The binder in this story, a nanobody, covered a patch of beta strands on a LysM domain-containing protein from Streptosporangiaceae. That surface mixed isoleucines, valines and tyrosines with small polar side chains, an arginine and a lysine.

The target sequence: MRTRKWALPAATMLTTALLAGFAPAAYAVPDGCTTSVNGSTAESRCTGGTGQHQVAITVLHVNPSVGYVYNIGPWVSPGQVSSASIPPGTIISIRVNKR

The starting nanobody: QVQLVESGGGMVQPGGSLRLSCAASGFPLSKYLTAWVRRAPGKGPEWVSTIEPDDDYTYYADSVKGRFTISRDNAKNTLYLQMNSLKPEDTALYYCARLEEPPGGPFQVPKVYWGQGTQVTVSS

Modelled complex:
């Protein structure tokens, strides 16, 4: 028995079907995901699951004429780090996109 | 139409607890990314926590991990921040925010809606 699919680009819910998985269509997503800030970069790490993750940040820029800025890291597999530079400003949100 | 109203702030001694509420109207909280952000005296805004709309997955700033818990009650359309083991450095004006991050990637501008904030003061 097997299931998989997945490349939903936006942050819609995905669940991992852990129970056997074949044929090849279940969707699977990274799991065990955390975020961190390392210097001027935001990072995402996921310890398990399948698929890909990327860090996503929303920043309020120091220049009020710029306003809010959305930045993302590359899509990477679990076990790899996705990182993005933090634009000059204050982070309003950090999270992990999954596909 | 979109409104966010924070409440539950107050004065508390170090080690104490408070629960903040953010009542939302004009939209269902269950469908939007939401966050808590705080502003301490003399500092710029600082992100505290984010909760996902669909799977309720949560994220925390390192400074609050293990002490603060974000949650959402969809029936009451209310976002919460449970704050335990409060420290003087947690003193700030706390805002809830609704975020619309662009689905097409980083070249589009996010939209952010703010509440008016509720004051938390931690002092002995």
């Amino acid at each position: 028995m097997r299931t998989r699919k997945w490349a939903l680009p936006a942050a819609t819910m995905l669940t991992t079907a852990l129970l056997a998985g074949f044929a090849p269509a279940a969707y699977a997503v990274p799991d065990g995901c955390t975020t961190s800030v390392n210097g001027s970069t935001a990072e995402s790490r996921c310890t398990g699951g399948t698929g890909q993750h990327q860090v996503a940040i929303t920043v309020l820029h120091v220049n009020p004429s710029v306003g809010y800025v959305y930045n993302i890291g590359p899509w990477v597999s679990p076990g790899q780090v996705s990182s993005a530079s933090i634009p000059p400003g204050t982070i309003i949100s950090i999270r992990v996109n999954k596909r | 139409q979109v409104q966010l109203v924070e409440s539950g702030g107050g004065m508390v001694q170090p080690g104490g607890s408070l629960r903040l509420s953010c009542a939302a109207s004009g939209f269902p909280l269950s469908k939007y990314l939401t966050a808590w952000v705080r502003r301490a005296p003399g500092k710029g805004p600082e992100w505290v926590s984010t909760i996902e709309p669909d799977d309720d997955y949560t994220y925390y700033a390192d400074s609050v991990k293990g002490r603060f818990t974000i949650s959402r009650d969809n029936a009451k359309n209310t976002l919460y921040l449970q704050m335990n083991s409060l420290k003087p450095e947690d003193t700030a004006l706390y805002y809830c925010a609704r975020l619309e991050e662009p689905p097409g990637g980083p070249f589009q501008v996010p939209k952010v809606y703010w509440g008016q904030g509720t004051q938390v003061t931690v002092s002995s």

Residues are numbered sequentially along each chain, not by an antibody scheme. Every structure and outcome here was computed, and none was confirmed by experiment.

At the start, the nanobody's framework lay against target residues Thr90 to Ile94, CDR3 covered Thr58 and Tyr68 to Tyr70, and all three CDR loops met the target's Arg95. Each mutant was built from, and compared with, the best design so far, called the template.

## Mutant 1: Y57V, G105M, P106Q

The variant with Y57V, G105M and P106Q was predicted to bind more strongly and became the template. In CDR2, Tyr57 had hydrogen-bonded to the backbone of target Cys33, whereas Val57 only grazed target Lys98. Both CDR3 positions lost their target contacts, so the contacts did not explain the gain.

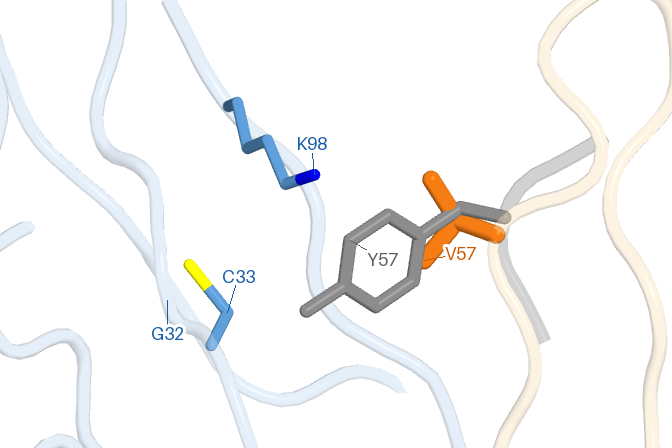
Y57V near target Gly32, Cys33 and Lys98, with the old side chain gray, the new one orange and target residues blue. The close-ups each come from a single predicted structure, whose polar contacts are dashed; some don't hold up in repeat predictions, and the text doesn't count them.

## Mutant 2: L33D, Y59Q, P102F, P110W

L33D, Y59Q, P102F and P110W rendered the binder far less potent in the prediction, with no reliable placement on the target. Leu33 and Tyr59 had rested against target Arg95, and both prolines against target Tyr70. Large aromatics may not have fitted where compact prolines sat, but no single mutation could be blamed.

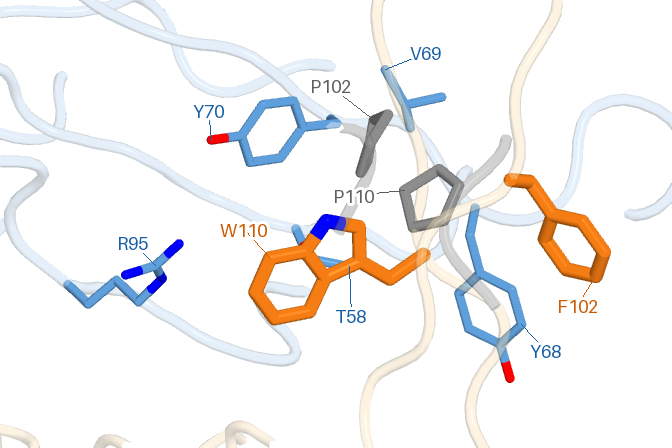
P110W and P102F laid onto the template's pose, with target Thr58, Tyr68, Val69, Tyr70 and Arg95.

## Mutant 3: V57N

V57N seemed to help predicted binding and was carried forward. Like valine, Asn57 only brushed target Lys98, though a polar amide plausibly suited that charged neighbor better. Elsewhere, binder Glu101 gained packing against target Arg95, while binder Tyr59 lost its hydrogen bond to the backbone of target Val96.

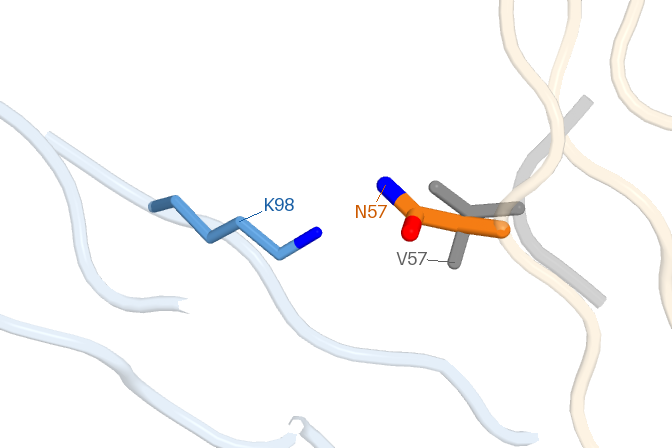
V57N beside target Lys98.

## Mutant 4: M105G

Under M105G, predicted binding was worse, so methionine stayed. Met105 had no lasting target contact, while the restored glycine lightly touched target Tyr70. The contacts offered no explanation, but glycine may have made CDR3 too flexible.

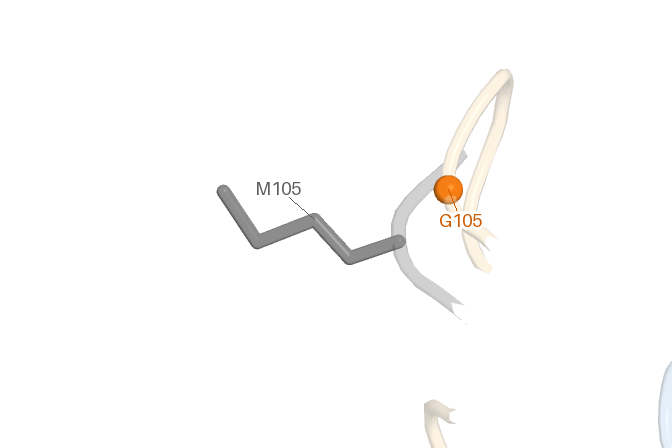
M105G, with no target residue close enough to be drawn.

## Mutant 5: L33W, P110A, V112E

The variant with L33W, P110A and V112E was predicted to bind far less strongly, and its position on the target was uncertain. Leu33 had leaned on target Arg95, and Pro110 and Val112 on target Tyr68. Added bulk, lost ring surface or a charge in a nonpolar contact could each have done harm.

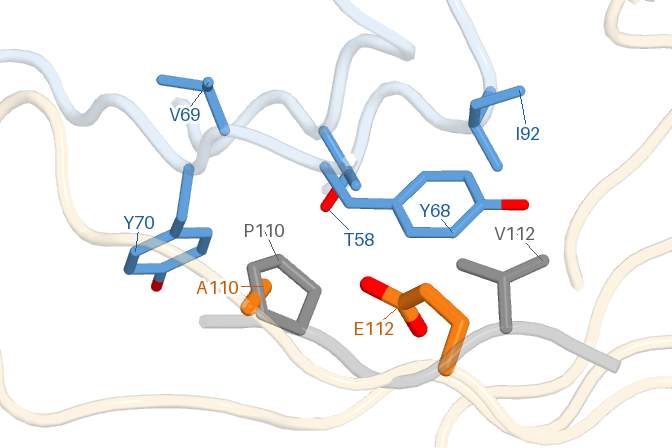
P110A and V112E with target Thr58, Tyr68, Val69, Tyr70 and Ile92.

## Mutant 6: L33Y

L33Y alone left the binder with far weaker predicted binding. Leu33 in CDR1 had lain against target Arg95, and with tyrosine there no dependable complex emerged. Leucine can nestle along arginine's hydrocarbon stem, and a longer, rigid ring probably crowded that spot.

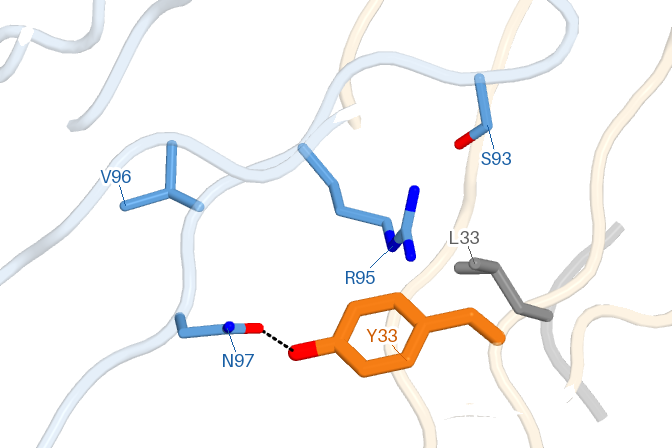
L33Y with target Ser93, Arg95, Val96 and Asn97.

## Mutant 7: N57R

N57R seemed to hurt predicted binding badly. Asn57 had sat at the edge of target Lys98, and the arginine mutant could not be placed with confidence. Repulsion was a likely cause, since the mutation brought a long, positive side chain toward a positive part of the target.

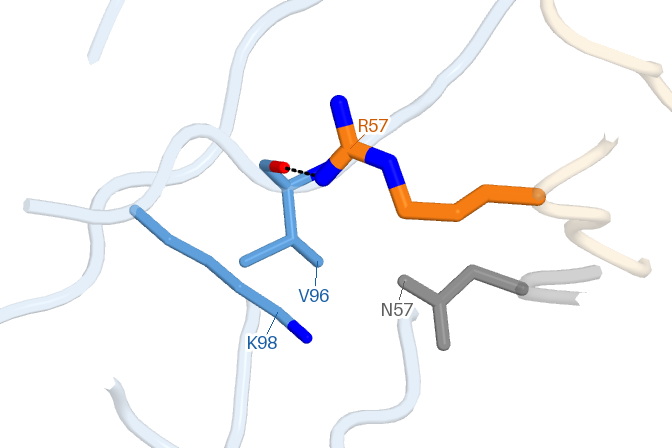
N57R with target Val96 and Lys98.

## Mutant 8: T50N

Under T50N, modelled binding was worse. Thr50 in CDR2 had hydrogen-bonded to target Ser93, whereas Asn50 rested against that serine and bonded to the backbone of target Ile94. In the framework, Pro45 gained a backbone hydrogen bond to target Thr90, and Lys65 lost one to the backbone of target Thr35. Threonine's shorter reach apparently suited the site better.

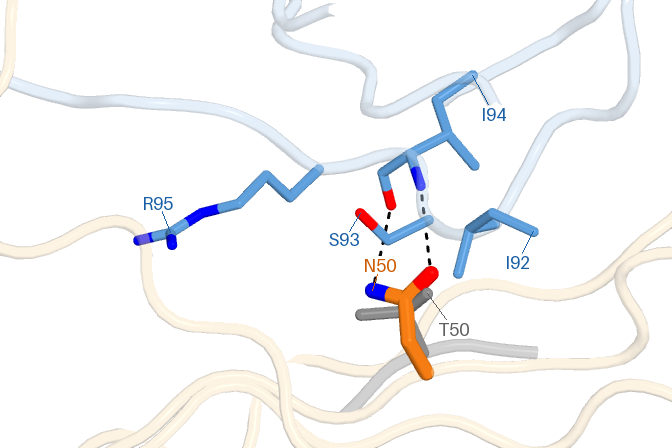
T50N with target Ile92, Ser93, Ile94 and Arg95.

## Mutant 9: E52W

The E52W variant was predicted to bind far less strongly and had no trustworthy pose. Glu52 in CDR2 had lain against target Arg95 and formed a salt bridge with it. Tryptophan removed the charge and added considerable bulk, either of which could explain the loss.

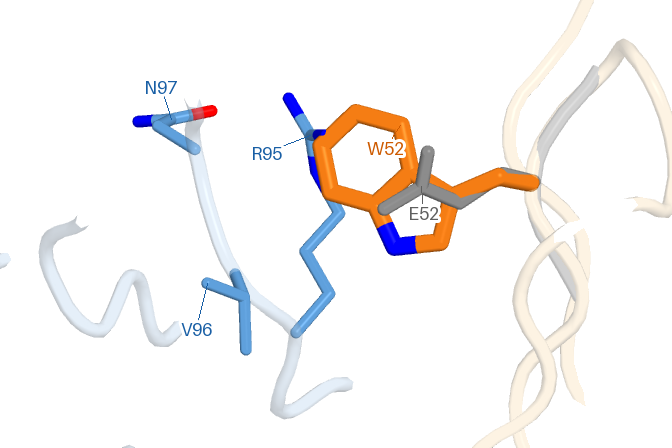
E52W laid onto the template's pose, with target Arg95, Val96 and Asn97.

## Mutant 10: L99F, E101Y, V112L

L99F, E101Y and V112L made the binder far less potent in the model, leaving its placement unresolved. Leu99 had contacted target Thr58, Ile92 and Ser93, Glu101 had paired with target Arg95, and Val112 had met target Tyr68. All three side chains grew and an acid disappeared, so crowding and a lost salt bridge were both plausible causes.

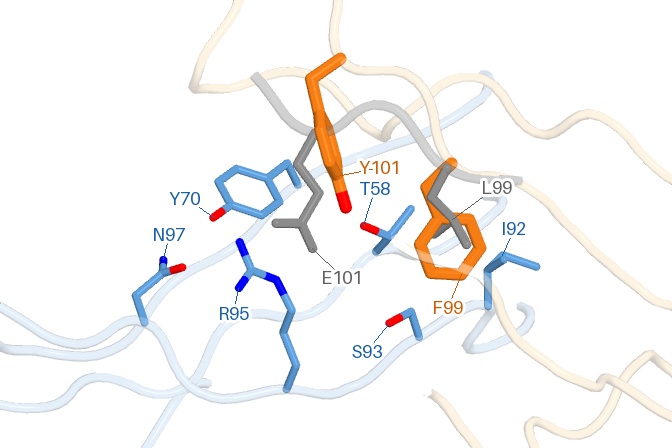
E101Y and L99F laid onto the template's pose, near target Thr58, Tyr70, Ile92 and Arg95.

## Mutant 11: E101I, P102L, P110I, V112I

Together, E101I, P102L, P110I and V112I seemed to hurt predicted binding severely, and no convincing complex formed. The original CDR3 residues had covered target Tyr68 and Tyr70 and supplied a salt bridge to target Arg95. Extra hydrocarbon was apparently no substitute for that charge and two loop-stiffening prolines.

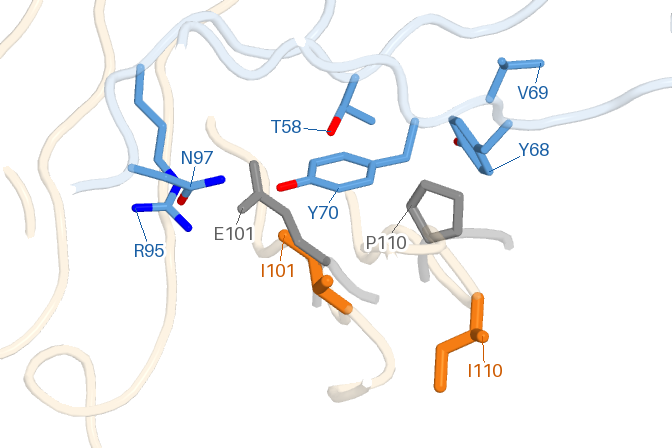
E101I and P110I laid onto the template's pose, near target Thr58, Tyr68, Tyr70 and Arg95.

## Mutant 12: P28T, E52D, Q106P, Q108G

Under P28T, E52D, Q106P and Q108G, predicted binding was better, and all four entered the template. Only position 52 consistently touched the target, where the shorter aspartate kept the salt bridge to Arg95 but gave up glutamate's packing. The other three may have altered loop shape, and the credit could not be divided.

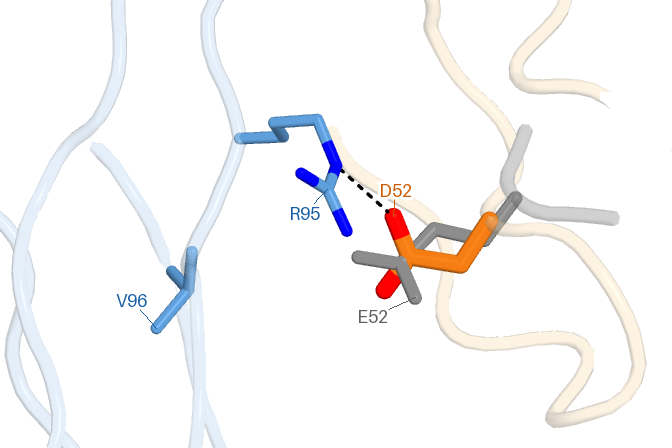
E52D with target Arg95 and Val96.

## Mutant 13: D52N, E101D, P110G

The variant with D52N, E101D and P110G was expected to bind less strongly. Neutral Asn52 traded the salt bridge with target Arg95 for hydrogen bonds to Ser93 and the Ile94 backbone, while Asp101 kept its own bridge. Gly110 replaced proline's broad packing with a backbone hydrogen bond to target Tyr68. The binder also shifted, moving Leu33 off target Arg95 and losing framework contacts with target Thr90 and Ile92.

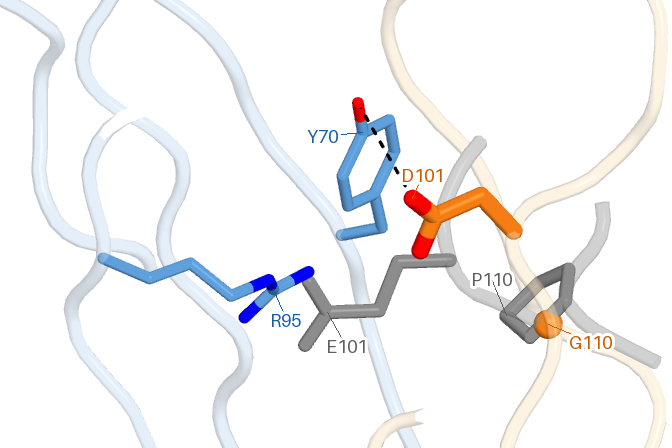
E101D and P110G with target Tyr70 and Arg95, the template laid onto the new pose.

## Mutant 14: N57D

N57D rendered the binder more potent in the prediction and gave a new template. Asn57, which by now hydrogen-bonded to target Lys98, became an aspartate that formed a salt bridge with it. The two side chains are nearly the same size, so charge was the likely reason, consistent with arginine's poor showing here.

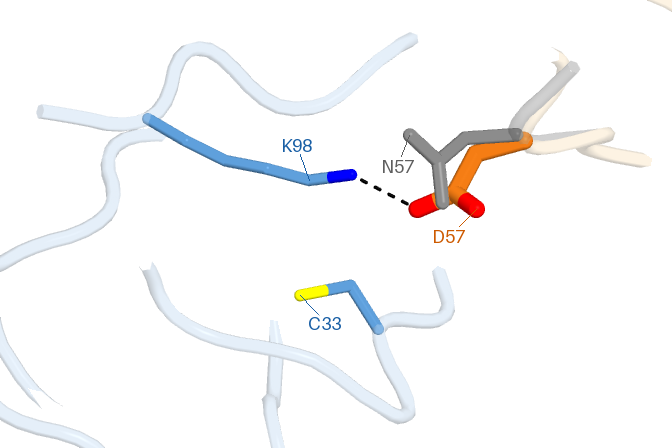
N57D with target Cys33 and Lys98.

## Mutant 15: D57E, L99I, P102I

D57E, L99I and P102I together seemed about neutral for predicted binding, so the template stood. Glu57 lost the salt bridge and only skimmed target Cys33 and Lys98. Ile99 preserved the contacts with target Thr58 and Ile92, as Ile102 did with target Tyr70. Binder Asp52 gained packing against target Arg95 and binder Glu101 lost a hydrogen bond to target Tyr70, so gains and losses may have cancelled.

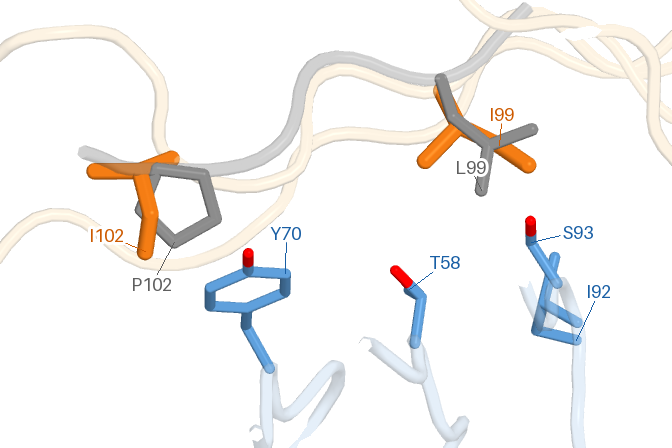
L99I and P102I with target Thr58, Tyr70, Ile92 and Ser93.

## Mutant 16: D57N, M105S, F107Y

Under D57N, M105S and F107Y, computed binding was far worse. Asn57 gave up the salt bridge to target Lys98, Ser105 grazed target Ile72, and Tyr107 found new contacts with target Val69, Asn71 and Pro87. The binder shifted, pulling its Leu33, Val37 and Pro45 from their usual partners. The new contacts apparently did not repay those losses.

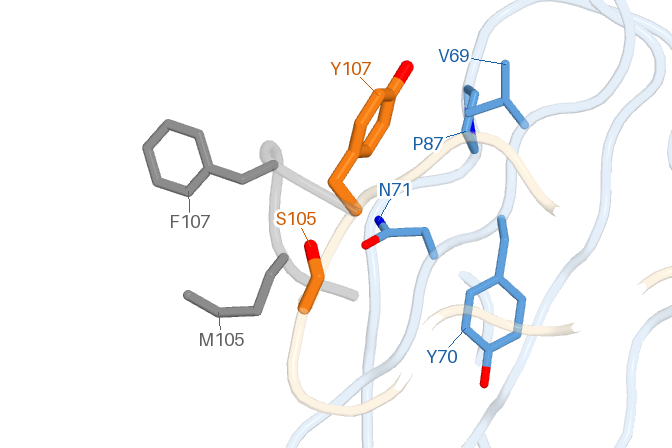
F107Y and M105S with target Val69, Tyr70, Asn71 and Pro87, the template laid onto the new pose.

## Mutant 17: K31S, D52E, D57N

The variant with K31S, D52E and D57N was predicted to bind less strongly. Position 31 had no steady contact either way, and Glu52 still paired with target Arg95. Target Lys98, however, lost its salt bridges to both position 57 and binder Asp55, which was the most plausible cause.

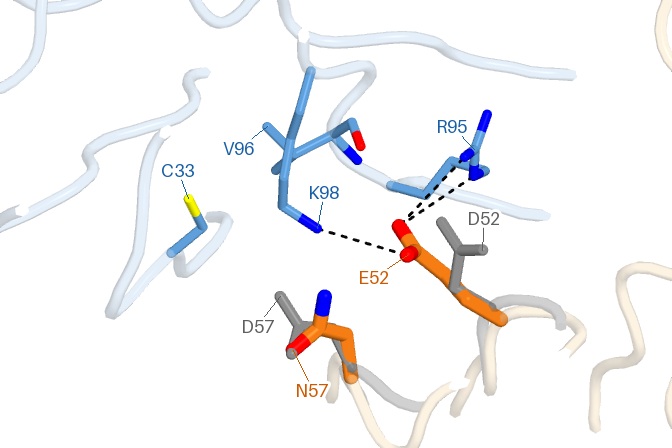
D52E and D57N with target Cys33, Arg95, Val96 and Lys98.

## Mutant 18: K31S, D55T, P103G, V112I

K31S, D55T, P103G and V112I left the binder far less potent in the model, without a reliable pose. Asp55 had paired with target Lys98 and Val112 had rested on target Tyr68, while Lys31 and Pro103 made no lasting contact. A lost charge, extra bulk or a looser CDR3 might each have contributed.

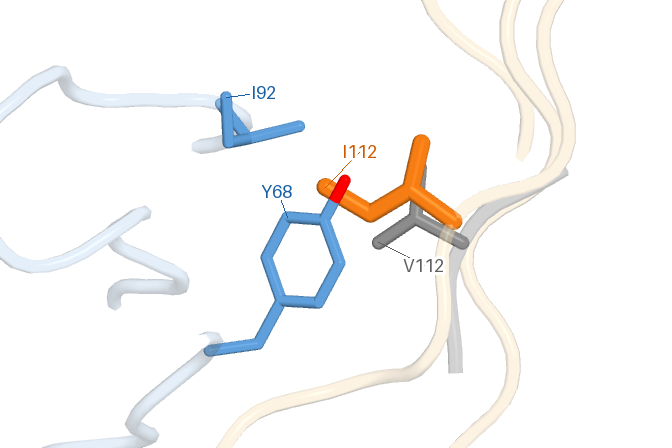
V112I laid onto the template's pose, with target Tyr68 and Ile92.

## Mutant 19: D52N, D55E, Y59Q, P102T

D52N, D55E, Y59Q and P102T seemed to hurt predicted binding. Asn52 again exchanged target Arg95 for Ser93 and Ile94, and Glu55 scarcely reached target Lys98, so both salt bridges went. Tyr59 had spanned target Thr35, Arg95 and Val96, but Gln59 lay against Ile92 as the binder shifted. Thr102 met target Tyr70 through a backbone hydrogen bond instead of packing.

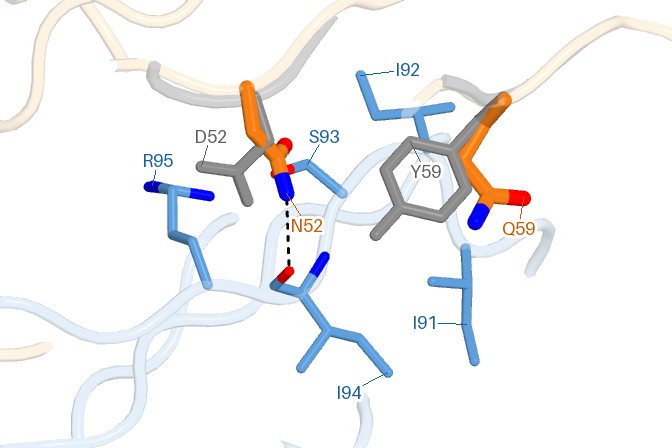
Y59Q and D52N with target Ile91 through Arg95, the template laid onto the new pose.

## What this target wants

The best design was mutant 14, which carried P28T, E52D, Y57D, G105M and Q108G relative to the start. Its predicted binding was far better than the starting nanobody's, and its interface was modelled with confidence.

The final sequence: QVQLVESGGGMVQPGGSLRLSCAASGFTLSKYLTAWVRRAPGKGPEWVSTIDPDDDDTYYADSVKGRFTISRDNAKNTLYLQMNSLKPEDTALYYCARLEEPPGMPFGVPKVYWGQGTQVTVSS

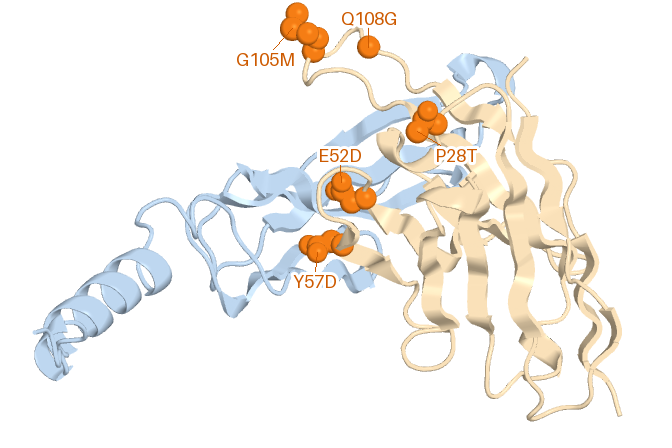
The final complex, with the target pale blue, the binder pale orange and side chains that differ from the start as orange spheres.

The predictions favored acids facing the target's positive charges: binder Asp52 and Glu101 for Arg95, and binder Asp55 and Asp57 for Lys98. The evidence was cleanest at position 57, where single mutations put aspartate above asparagine and arginine far below it.

Around those charges, they favored compact side chains on the binder: Leu33 against target Arg95, Thr50 bonding to target Ser93, Leu99 against target Thr58 and Ile92, and Pro102, Pro110 and Val112 over the target's tyrosines. Isoleucine appeared tolerable at 99 and 102. Binder Tyr59 and the hydrophobic framework residues Val37, Pro45, Trp47 and Trp114 filled out the interface, though those framework positions were never varied. Methionine was preferred to glycine at 105 despite making no steady contact.

The predictions argued against tyrosine at 33, tryptophan at 52, asparagine at 50 and a positive charge at 57. Every mutant that removed one of the four acids or replaced Pro110 also fared worse, although most carried other mutations too. New contacts never made up for a shifted pose, so the favored binder kept its framework seated on the strands and its acids paired with the target's Arg95 and Lys98.